# Fitting an antibody to a CAP domain surface

How does an antibody hold a surface where oily side chains lie among acidic ones and exposed stretches of backbone? Nonpolar groups benefit from being covered, while polar groups give up water at a cost unless they find a new hydrogen-bond partner. That is the problem posed by this site, a patch of helices and loops on a CAP domain-containing protein.

Target sequence: MRSYALITAAALFSLSSTACGSDSDDGAESSGGAVSTSASALCVDLINKHRASIMLPPYQRWEDAEVCSSEQAEADAASGSPHGAFSQCGESAQNECPGWAGKPEEMIEGCLQMMWDEGPGEDFSKHGHFINMSSTEYTMAACGFFETDDGQVWSIQNFK

The binder is an antibody Fv, and its starting sequence is: VH: EVQLVESGGGLVKPGGSLRLSCAASGFTFSKYYMHWVRQTPEKRLEWVATINIKGGYTYFPDSVKGRFTISRDNAKNSLYLQMNSLRAEDTAVYYCARAPYRYGVPLPGAMDVWGQGTTVTVSS VL: DIVMTQTPLSLSVTPGQPASISCKSSQRLPENNSLTILNWYLQKPGQSPQLLIYYVSNRASGVPDRFSGSGSGTDFTLKISRVEAEDVGVYYCMQLQDGTITFGGGTKVEIK

Backbone model:
Amino acid sequence: MRSYALITAAALFSLSSTACGSDSDDGAESSGGAVSTSASALCVDLINKHRASIMLPPYQRWEDAEVCSSEQAEADAASGSPHGAFSQCGESAQNECPGWAGKPEEMIEGCLQMMWDEGPGEDFSKHGHFINMSSTEYTMAACGFFETDDGQVWSIQNFK
Amino acid sequence: EVQLVESGGGLVKPGGSLRLSCAASGFTFSKYYMHWVRQTPEKRLEWVATINIKGGYTYFPDSVKGRFTISRDNAKNSLYLQMNSLRAEDTAVYYCARAPYRYGVPLPGAMDVWGQGTTVTVSS
Amino acid sequence: DIVMTQTPLSLSVTPGQPASISCKSSQRLPENNSLTILNWYLQKPGQSPQLLIYYVSNRASGVPDRFSGSGSGTDFTLKISRVEAEDVGVYYCMQLQDGTITFGGGTKVEIK
């Protein structure tokens, strides 16, 4: 079974912003997934590669929030609701890769590219992932990952 | 009226130093990325330096990296270019330029306001 | 660095006729036009450069709609649908990728 990638974004002013509901009917059966510190570092490096391409300063890697971000990804995979655990890790904004195929290190490049390809714009519902990745207001990013039993990966990117 | 005015150009010998200034007015200078761009006697445009809104991050082509420094004083609405170890190929008209600010973010990939330029001649 | 090659080097146009200027990059630029940083500038005689088109196809403020930009990958075009006397000057393309800005060599547009 192939999952098409979904991406969702939230920000602090967006407690009213929707977790966009493109949920699959696939009930994900949750089991504990290992936190991958190499994938979390790669994720921040990839975000910073995108930022550097347009002369934005890098985000600092927010290591203290990586475990919490992975726990958010696990909770959202279990509920099937992106951003369901938003604001629990001290983040001001969040991007999410719900239910992607592949391993964390493999899927994260494509997911972040899709988010970056939204480009600039003021409409958060259309550009929110790019806005969070290209912000001059946030200085730190943390990435978390959770693998489901059926081989999907959920990833959270938290910003502050 | 949005304006950028460069100054500090002149004649200098190879190996010398020169400091250019750019005075900004008519906009909130501290919100904008700023650039230096030069135009050679052959009329080629060459990017020289870019600085972010707070001045903590700077960008240079390899041709000037290590010789040129870009800085800004947001309280004085001023942009600077310190040029050291000058070479004949640095002879040009030097422009400062502003990047636009749109959609809540700087767009350093464009230059929407240019100054009138200041001439630097490096000759023995 | 990405080399930007403009053709033609010069163009002599009868007033009211169209003109087209090509800019070719030595490497592919991003295919998403909202992220493709390819700009066009006009330098009129005795003036500083002025922004015409940013990010492939967006006209800068005050630029007439006879100017349009297009392209993707390595191939980009500036079109002037009807050249006017005030359009005389040198046109430059410019790109930003990976923290590096480069300009094309310029295309001189003259009135016949």
């Amino acid at each position: 079974m192939r999952s098409y990638a979904l991406i969702t974004a939230a920000a602090l002013f967006s407690l009213s912003s929707t977790a966009c509901g493109s949920d699959s009917d696939d009930g994900a059966e949750s089991s504990g997934g290992a936190v991958s510190t190499s994938a979390s570092a790669l994720c921040v490096d990839l975000i910073n590669k995108h930022r550097a391409s347009i002369m934005l300063p890098p985000y600092q890697r927010w290591e203290d929030a990586e475990v919490c971000s992975s726990e958010q990804a696990e909770a959202d995979a279990a509920s099937g609701s992106p951003h369901g655990a938003f604001s629990q890790c001290g983040e001001s904004a969040q991007n999410e890769c719900p239910g992607w195929a592949g391993k964390p290190e493999e899927m994260i490049e494509g997911c972040l590219q899709m988010m970056w390809d939204e480009g600039p714009g003021e409409d958060f519902s259309k550009h929110g992932h790019f806005i969070n990745m290209s912000s001059t207001e946030y200085t730190m990013a943390a990435c978390g990952f959770f693998e489901t039993d059926d081989g999907q990966v959920w990833s959270i990117q938290n910003f502050k | 009226e949005v304006q950028l005015v460069e100054s500090g150009g002149g004649l200098v010998k190879p190996g010398g130093s020169l400091r250019l200034s750019c005075a900004a007015s008519g906009f909130t200078f501290s919100k904008y990325y700023m650039h230096w761009v030069r135009q050679t006697p052959e009329k080629r445009l060459e990017w020289v330096a870019t600085i972010n809104i707070k001045g903590g991050y700077t960008y240079f082509p390899d041709s000037v990296k290590g010789r040129f420094t870009i800085s800004r004083d947001n309280a004085k609405n001023s942009l600077y270019l310190q040029m050291n170890s000058l070479r004949a190929e640095d002879t040009a008209v030097y422009y400062c330029a502003r990047a636009p600010y749109r959609y809540g973010v700087p767009l350093p990939g464009a230059m929407d306001v240019w100054g009138q330029g200041t001439t630097v001649t490096v000759s023995s | 660095d990405i080399v930007m090659t403009q053709t033609p080097l010069s163009l002599s146009v009868t007033p009211g006729q169209p003109a087209s200027i090509s800019c070719k990059s030595s490497q592919r630029l991003p295919e998403n036009n909202s992220l493709t940083i390819l700009n066009w500038y006009l330098q009129k005689p005795g003036q500083s450069p002025q922004l015409l088109i940013y990010y492939v196809s967006n006209r800068a403020s005050g630029v007439p709609d006879r100017f349009s930009g297009s392209g993707s990958g390595t191939d980009f075009t500036l079109k002037i649908s009807r050249v006017e006397a005030e359009d005389v000057g040198v046109y430059y393309c410019m790109q930003l990728q990976d923290g590096t800005i480069t300009f094309g060599g310029g295309t001189k547009v003259e009135i016949k």

Everything said here about structures and binding comes from computed predictions, with nothing measured. Binder residues carry the label VH or VL, and unlabelled residues belong to the target. Numbering runs sequentially along each chain and follows no antibody scheme. Each trial makes its swaps in the best design so far, called the parent.

## The surroundings of M55 and D117

Trial 1 makes VH Y59→W in CDR-H2, where the tyrosine lies against M55 and hydrogen-bonds to its backbone. If this swap is made, the binder is predicted to bind about equally well, and the parent stays. Tryptophan keeps the packing but loses the hydrogen bond. Its larger nonpolar surface may make up the difference.

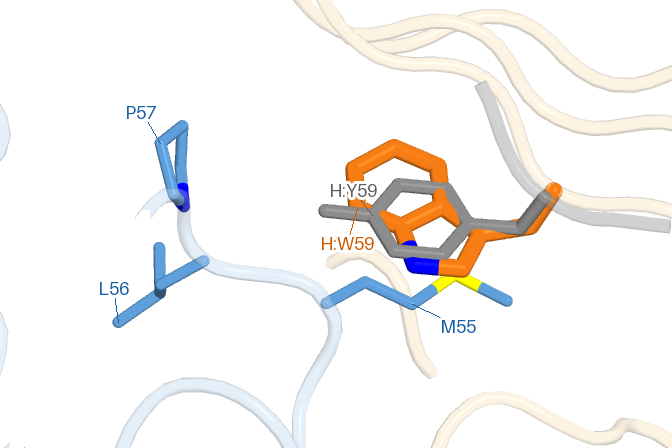
VH Y59→W beside M55, L56 and P57, with the old side chain gray, the new one orange and target residues blue. Throughout, dashed lines are the polar contacts of just the one model drawn; the text goes by what most predictions agree on, which may be fewer bonds.

Trial 2 makes VL L35→S in CDR-L1, where leucine rests against W116, D117, G119 and F130. With serine, the binder is expected to bind about as tightly, so the swap is not kept. The small side chain only grazes W116, D117 and G119. Since shedding that packing costs so little, the leucine probably contributes less than its contacts suggest.

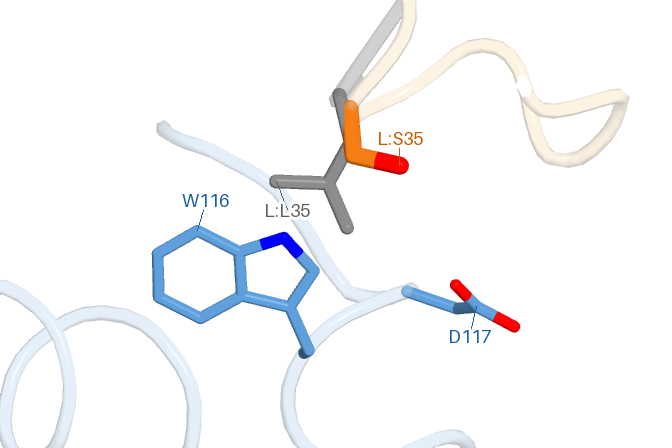
VL L35→S near W116 and D117, with the old binder overlaid on the new pose.

Trial 3 pairs VL L96→Y with VL Q97→F in CDR-L3. The leucine contacts I54 and M55, while the glutamine just brushes S53. The predicted outcome against the parent is a wash, and neither swap goes forward.

The tyrosine meets S53 and M55 and hydrogen-bonds to the A52 backbone, while the phenylalanine finds no lasting partner. Elsewhere, packing is lost between VH W47 and M55 and between VL N32 and D117. Gains and losses plausibly cancel.

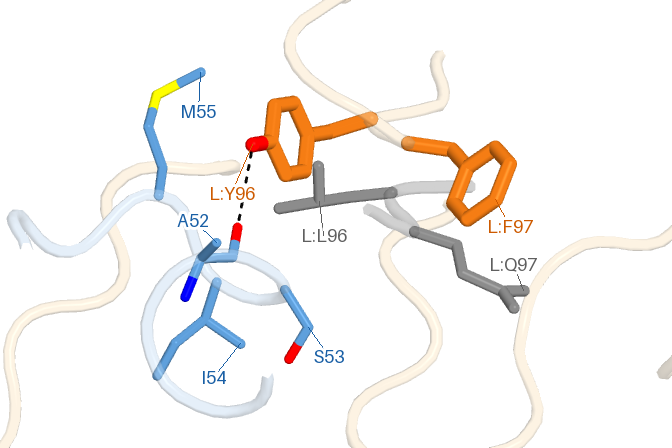
VL L96→Y and VL Q97→F beside A52, S53, I54 and M55.

## The heavy-chain loops and T136

Trial 4 makes VH I53→Q in CDR-H2, where isoleucine has no consistent contact with the target. Here's the takeaway: predicted binding improves, and this design becomes the parent. Glutamine hydrogen-bonds to T136. Its longer side chain ends in an amide, which likely helps by reaching a polar partner that a hydrocarbon cannot use.

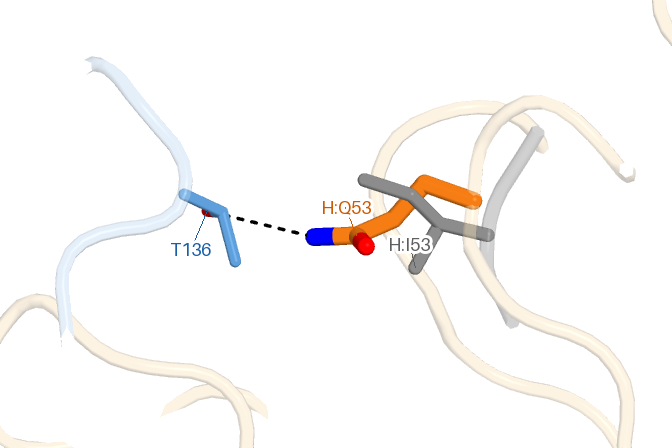
VH I53→Q next to T136.

Trial 5 combines VH R102→L and VH D112→A in CDR-H3, and neither old residue steadily touches the target. The modelled interface is likely better than the parent's, so both swaps are carried forward. Neither new residue makes a steady contact either, so contacts do not explain the gain. Removing the two charges might alter the loop's preferred shape, but the effects of the swaps cannot be separated.

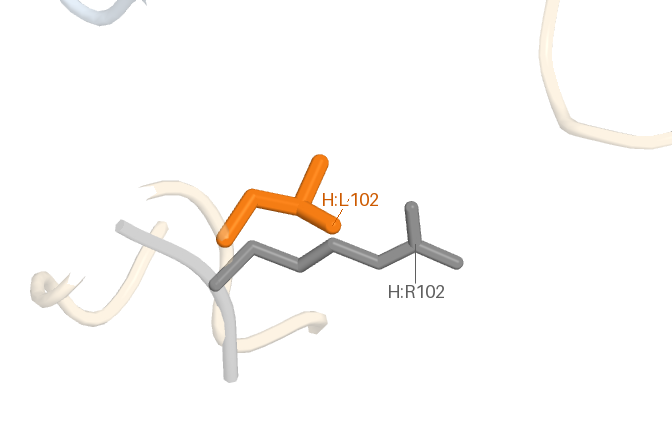
VH R102→L, with no target residue near enough to draw.

Trial 6 makes VH T58→Y in CDR-H2 and VH Y101→Q in CDR-H3. The threonine has no regular target partner, and the tyrosine lightly touches T136 and E137. If both swaps are made, the binder is predicted to bind worse, and the parent stands.

Neither replacement engages the target. VH L102 gains contact with P120, but VH Y103 and VL Y55 lose theirs, and VH V105 leaves I131. This suggests an indirect cost from rearranging CDR-H3, though either swap could be responsible.

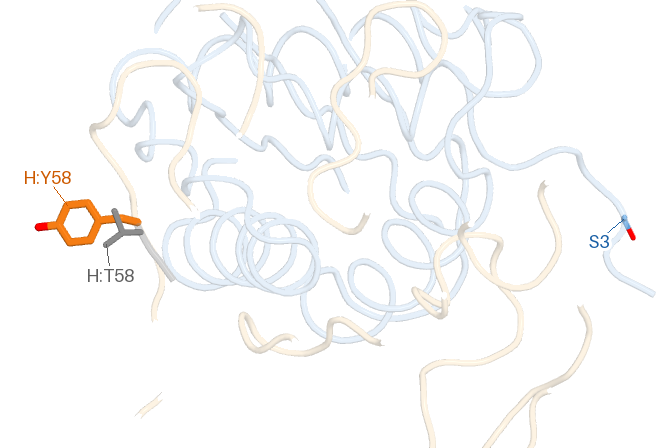
VH T58→Y with the target's S3.

## Aromatic contacts with M55 and P120

Trial 7 joins VL Y55→F in CDR-L2 to VL L96→F. The tyrosine sits against P120, and the leucine against I54 and M55. With this pair, the binder is expected to bind far less tightly, and both swaps are dropped.

VL F96 contacts S53, I54 and M55, but VL F55 no longer holds P120, and VL S34 loses a hydrogen bond to the D117 backbone. The missing tyrosine hydroxyl may matter. So may the ring at VL 96, which cannot make the hydrogen bond that tyrosine makes in trial 3.

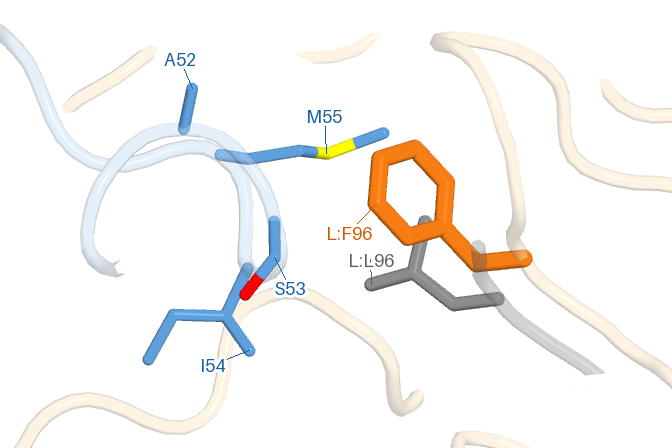
VL L96→F beside A52, S53, I54 and M55.

Trial 8 makes VH Y33→D in CDR-H1 together with VH Q53→Y. The old tyrosine covers M55 and bonds to its backbone, while the glutamine touches and bonds to T136. The computed outcome against the parent is a large loss, so the parent is kept.

Aspartate hardly reaches M55. VH Y53 bonds to the T136 backbone, but CDR-H3 gives up contacts with P120, I131 and T136 while gaining one with I54. Putting a short, charged group in place of a ring beside methionine is a likely cost, although it is not tested alone.

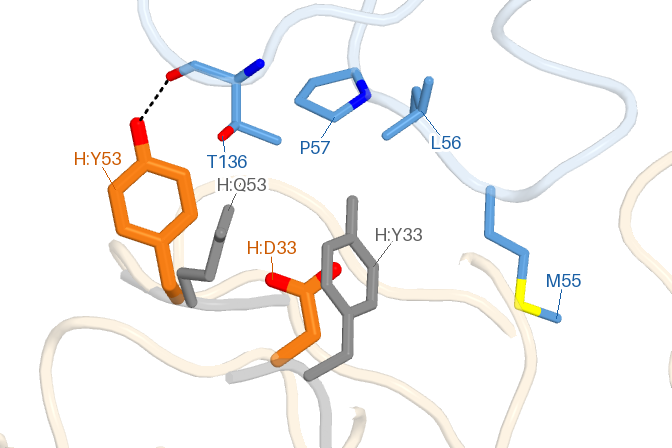
VH Y33→D and VH Q53→Y with M55, L56, P57 and T136.

Trial 9 combines VH Y59→V with VL G99→Q in CDR-L3. The tyrosine supplies packing and a backbone hydrogen bond at M55, and the glycine skims A52, S53 and M55. The takeaway is that predicted binding deteriorates, and neither swap is retained.

Valine still touches M55 but cannot bond to it, and glutamine settles against A52. VH Y57 picks up M55 and L56, while VH Q53 loses T136 and VH V105 loses I131. Trial 1 removes the same M55 bond without evident harm, so the lost ring or the added bulk at VL 99 is a likelier cause.

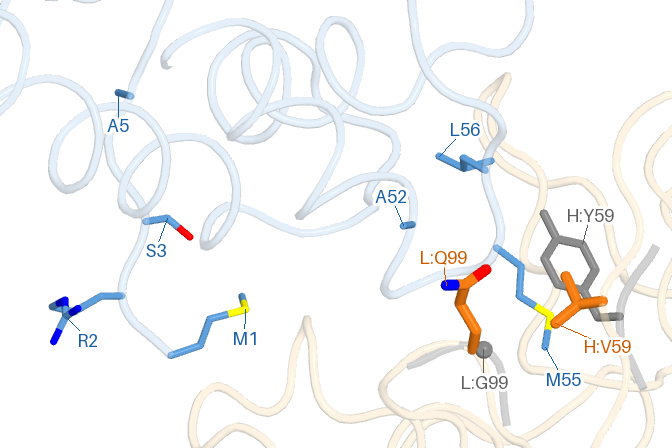
VH Y59→V and VL G99→Q with A52, M55, L56 and residues from the target's N-terminus.

Trial 10 makes VH Y103→N in CDR-H3 alongside VL L96→Y. The old tyrosine stretches across P120, G121 and E122, and the leucine meets I54 and M55. The modelled interface is likely worse than that of the parent, which stays.

Asparagine keeps only the E122 contact, while VL Y96 repeats its contacts from trial 3. Because that earlier pair is tolerated, suspicion falls on losing the broad ring at VH 103, without settling the matter.

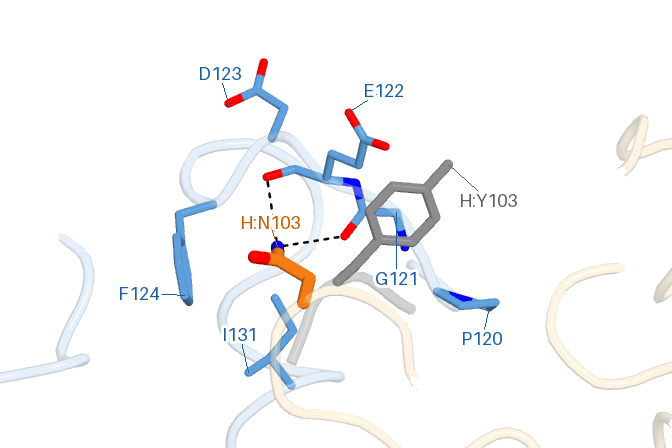
VH Y103→N near the stretch from P120 to F124, and I131.

Trial 11 pairs VH Y103→F with VL D98→Y in CDR-L3. The tyrosine again starts on P120, G121 and E122, and the aspartate grazes S53. If these swaps are made, binding is predicted to be worse, so both are discarded.

Each replacement keeps its predecessor's contacts, yet VH V105 loses I131 and VH L107 loses P120. The cost may lie in how the rest of CDR-H3 sits, and it cannot be assigned to one swap.

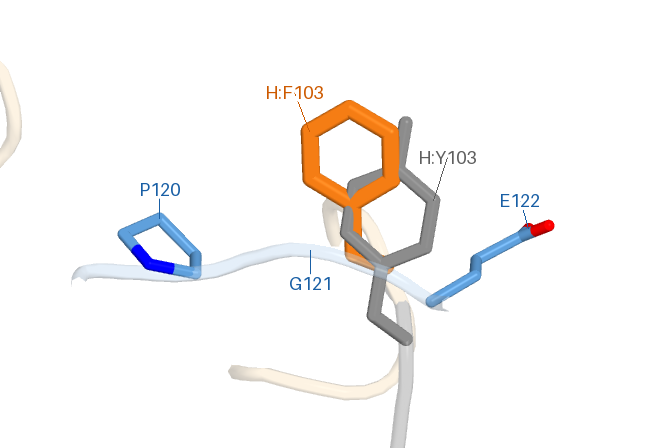
VH Y103→F beside P120, G121 and E122.

## CDR-H2 beside M55

Trial 12 makes VH T50→W, at a CDR-H2 position where threonine lies against M55. With tryptophan, the binder is expected to bind much less tightly, and threonine stays.

The ring touches M55, but the binder shifts on the target. VH W47 loses M55, VH Y59 loses its hydrogen bond, and VH Y103 leaves P120. New bonds from VH Y101 to E137 and VH G104 to T136 evidently do not compensate. The likely problem is too much bulk in a space already filled.

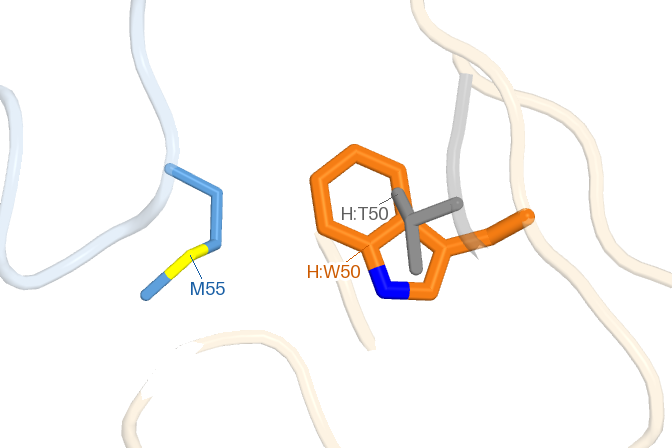
VH T50→W next to M55.

Trial 13 makes VH T50→Y, replacing the same threonine against M55. Compared with the parent, the predicted outcome is a large loss, and the swap is set aside.

Tyrosine packs against M55 and bonds to its backbone, but VH Y33 loses both of those interactions. VH L107 also leaves P120, while VH P106 gains L56. Both large rings tried here seem to displace established partners of M55, so a new contact has to be weighed against what it pushes away.

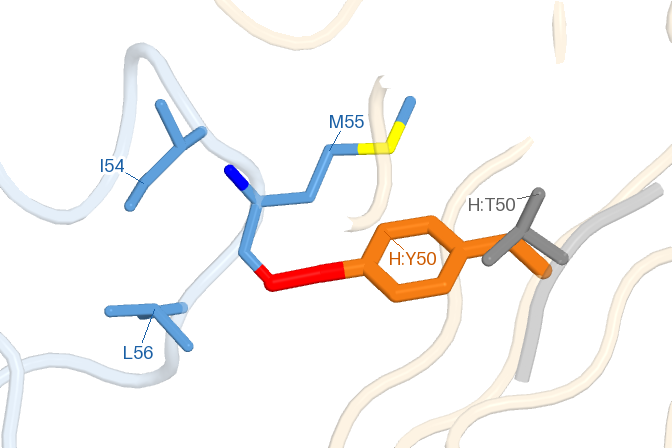
VH T50→Y beside I54, M55 and L56.

## CDR-L1 and the rim of the site

Trial 14 applies VL L35→S to the current parent, in which the leucine touches W116 and F130. Here the takeaway is that computed binding improves, and serine joins the parent.

Serine contacts W116 and D117 and hydrogen-bonds to D117, a bond absent in trial 2 and a plausible source of the gain. VH P108 also gains L56, while VH Y103 loses P120, so that particular contact appears dispensable. The heavy-chain swaps adopted since trial 2 may seat the binder differently, showing how a swap's value can depend on its background.

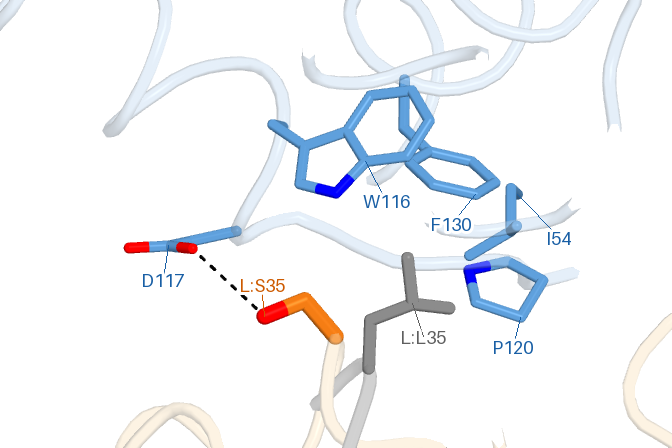
VL L35→S among I54, W116, D117, P120 and F130.

Trial 15 combines VH Y57→W in CDR-H2 with VL I37→P in CDR-L1. The tyrosine rests on P57 and P58, and the isoleucine on I54. The predicted interface is likely better than the parent's, and both swaps are kept.

Tryptophan covers the same prolines, while VL P37 only brushes I54. A broader aromatic face may stack better on proline rings, and the new proline may stiffen CDR-L1. Either or both could account for the gain.

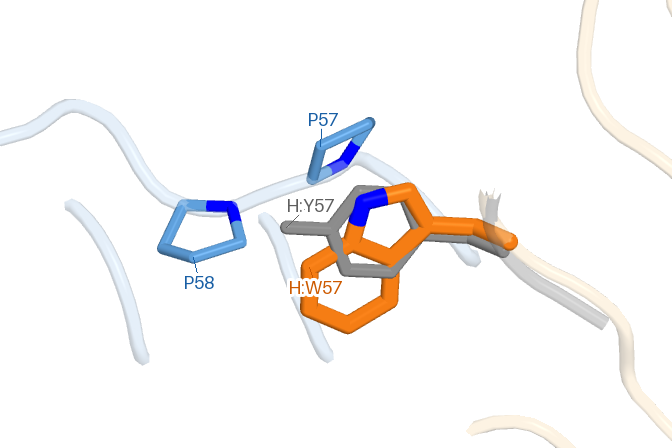
VH Y57→W beside P57 and P58.

Trial 16 makes VH G104→S and VH L107→Y in CDR-H3. The glycine lightly touches E137, and the leucine lies against P120. If this pair is introduced, the binder is predicted to bind far worse, so the parent remains.

Serine grazes I131, and tyrosine has no stable contact. VH L102 and VH Y103 take up P120, but VH Q53 loses T136 and VH P108 loses L56. The loop probably changes shape, whether through losing glycine's flexibility or accommodating the larger ring.

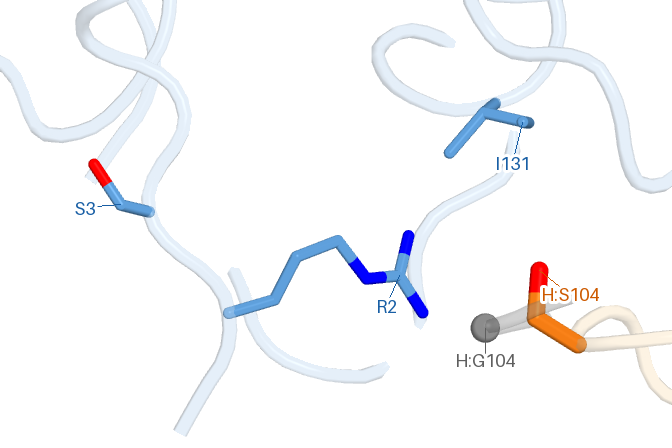
VH G104→S with the target's R2, S3 and I131.

Trial 17 makes VL S34→H in CDR-L1, where serine now only skims D117, E118, G119 and P120. With histidine, the binder is expected to bind about as tightly, and the parent is unchanged. Histidine makes the same glancing contacts, which suggests that this position has spare room but offers the ring little to grip.

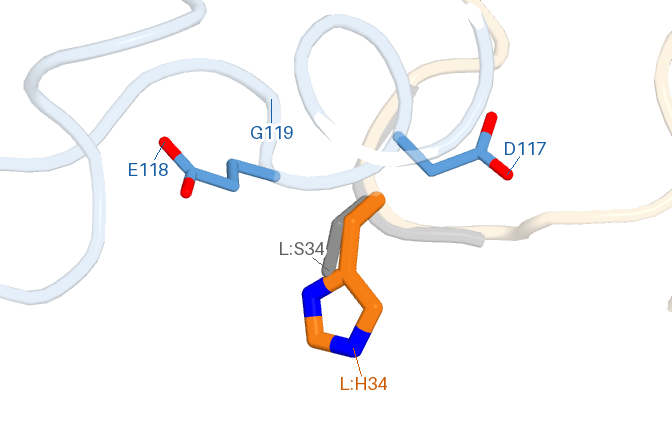
VL S34→H near D117, E118 and G119.

## The whole interface

The best design is the one from trial 15, carrying VH I53→Q, VH Y57→W, VH R102→L, VH D112→A, VL L35→S and VL I37→P. It is predicted to bind far better than the start, and its interface is modelled with confidence.

Final sequence: VH: EVQLVESGGGLVKPGGSLRLSCAASGFTFSKYYMHWVRQTPEKRLEWVATINQKGGWTYFPDSVKGRFTISRDNAKNSLYLQMNSLRAEDTAVYYCARAPYLYGVPLPGAMAVWGQGTTVTVSS VL: DIVMTQTPLSLSVTPGQPASISCKSSQRLPENNSSTPLNWYLQKPGQSPQLLIYYVSNRASGVPDRFSGSGSGTDFTLKISRVEAEDVGVYYCMQLQDGTITFGGGTKVEIK

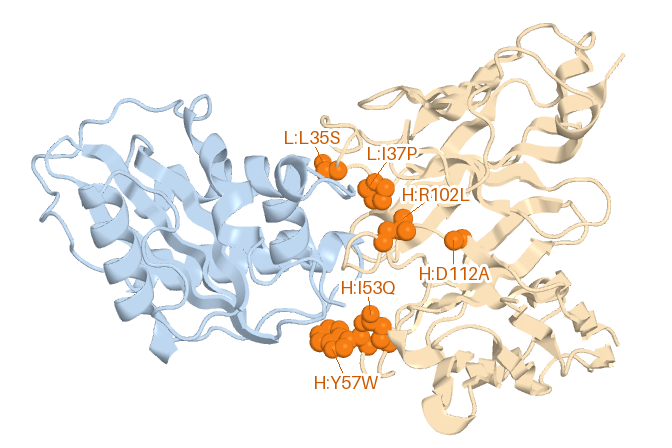
The final complex, with the target pale blue, the binder pale orange and side chains that differ from the start as orange spheres.

The predictions favor a snug, largely nonpolar enclosure for M55, built from VH Y33, VH W47, VH T50, VH Y59, VH P108, VL L96 and VL I101. The tyrosines there also hydrogen-bond to the target's backbone, though tryptophan is tolerated at VH 59. VH 50 does best with its small threonine.

Around that center, they favor polar groups that reach a partner: glutamine at VH 53 for T136 and, in the improved background, serine at VL 35 for D117. The target's proline-containing loops appear to suit rings and nonpolar chains, with VH W57 on P57 and P58, VH L107 and VL Y55 on P120, and VH Y103 along G121 and E122. Support for these last choices comes from paired swaps, as it does for uncharged residues at VH 102 and VH 112 and proline at VL 37.

The predictions argue most directly against a large ring at VH 50. With less certainty about the individual swaps, they also disfavor trading the tyrosines around M55 for short side chains, or disturbing the way CDR-H3 lies across P120, I131 and T136.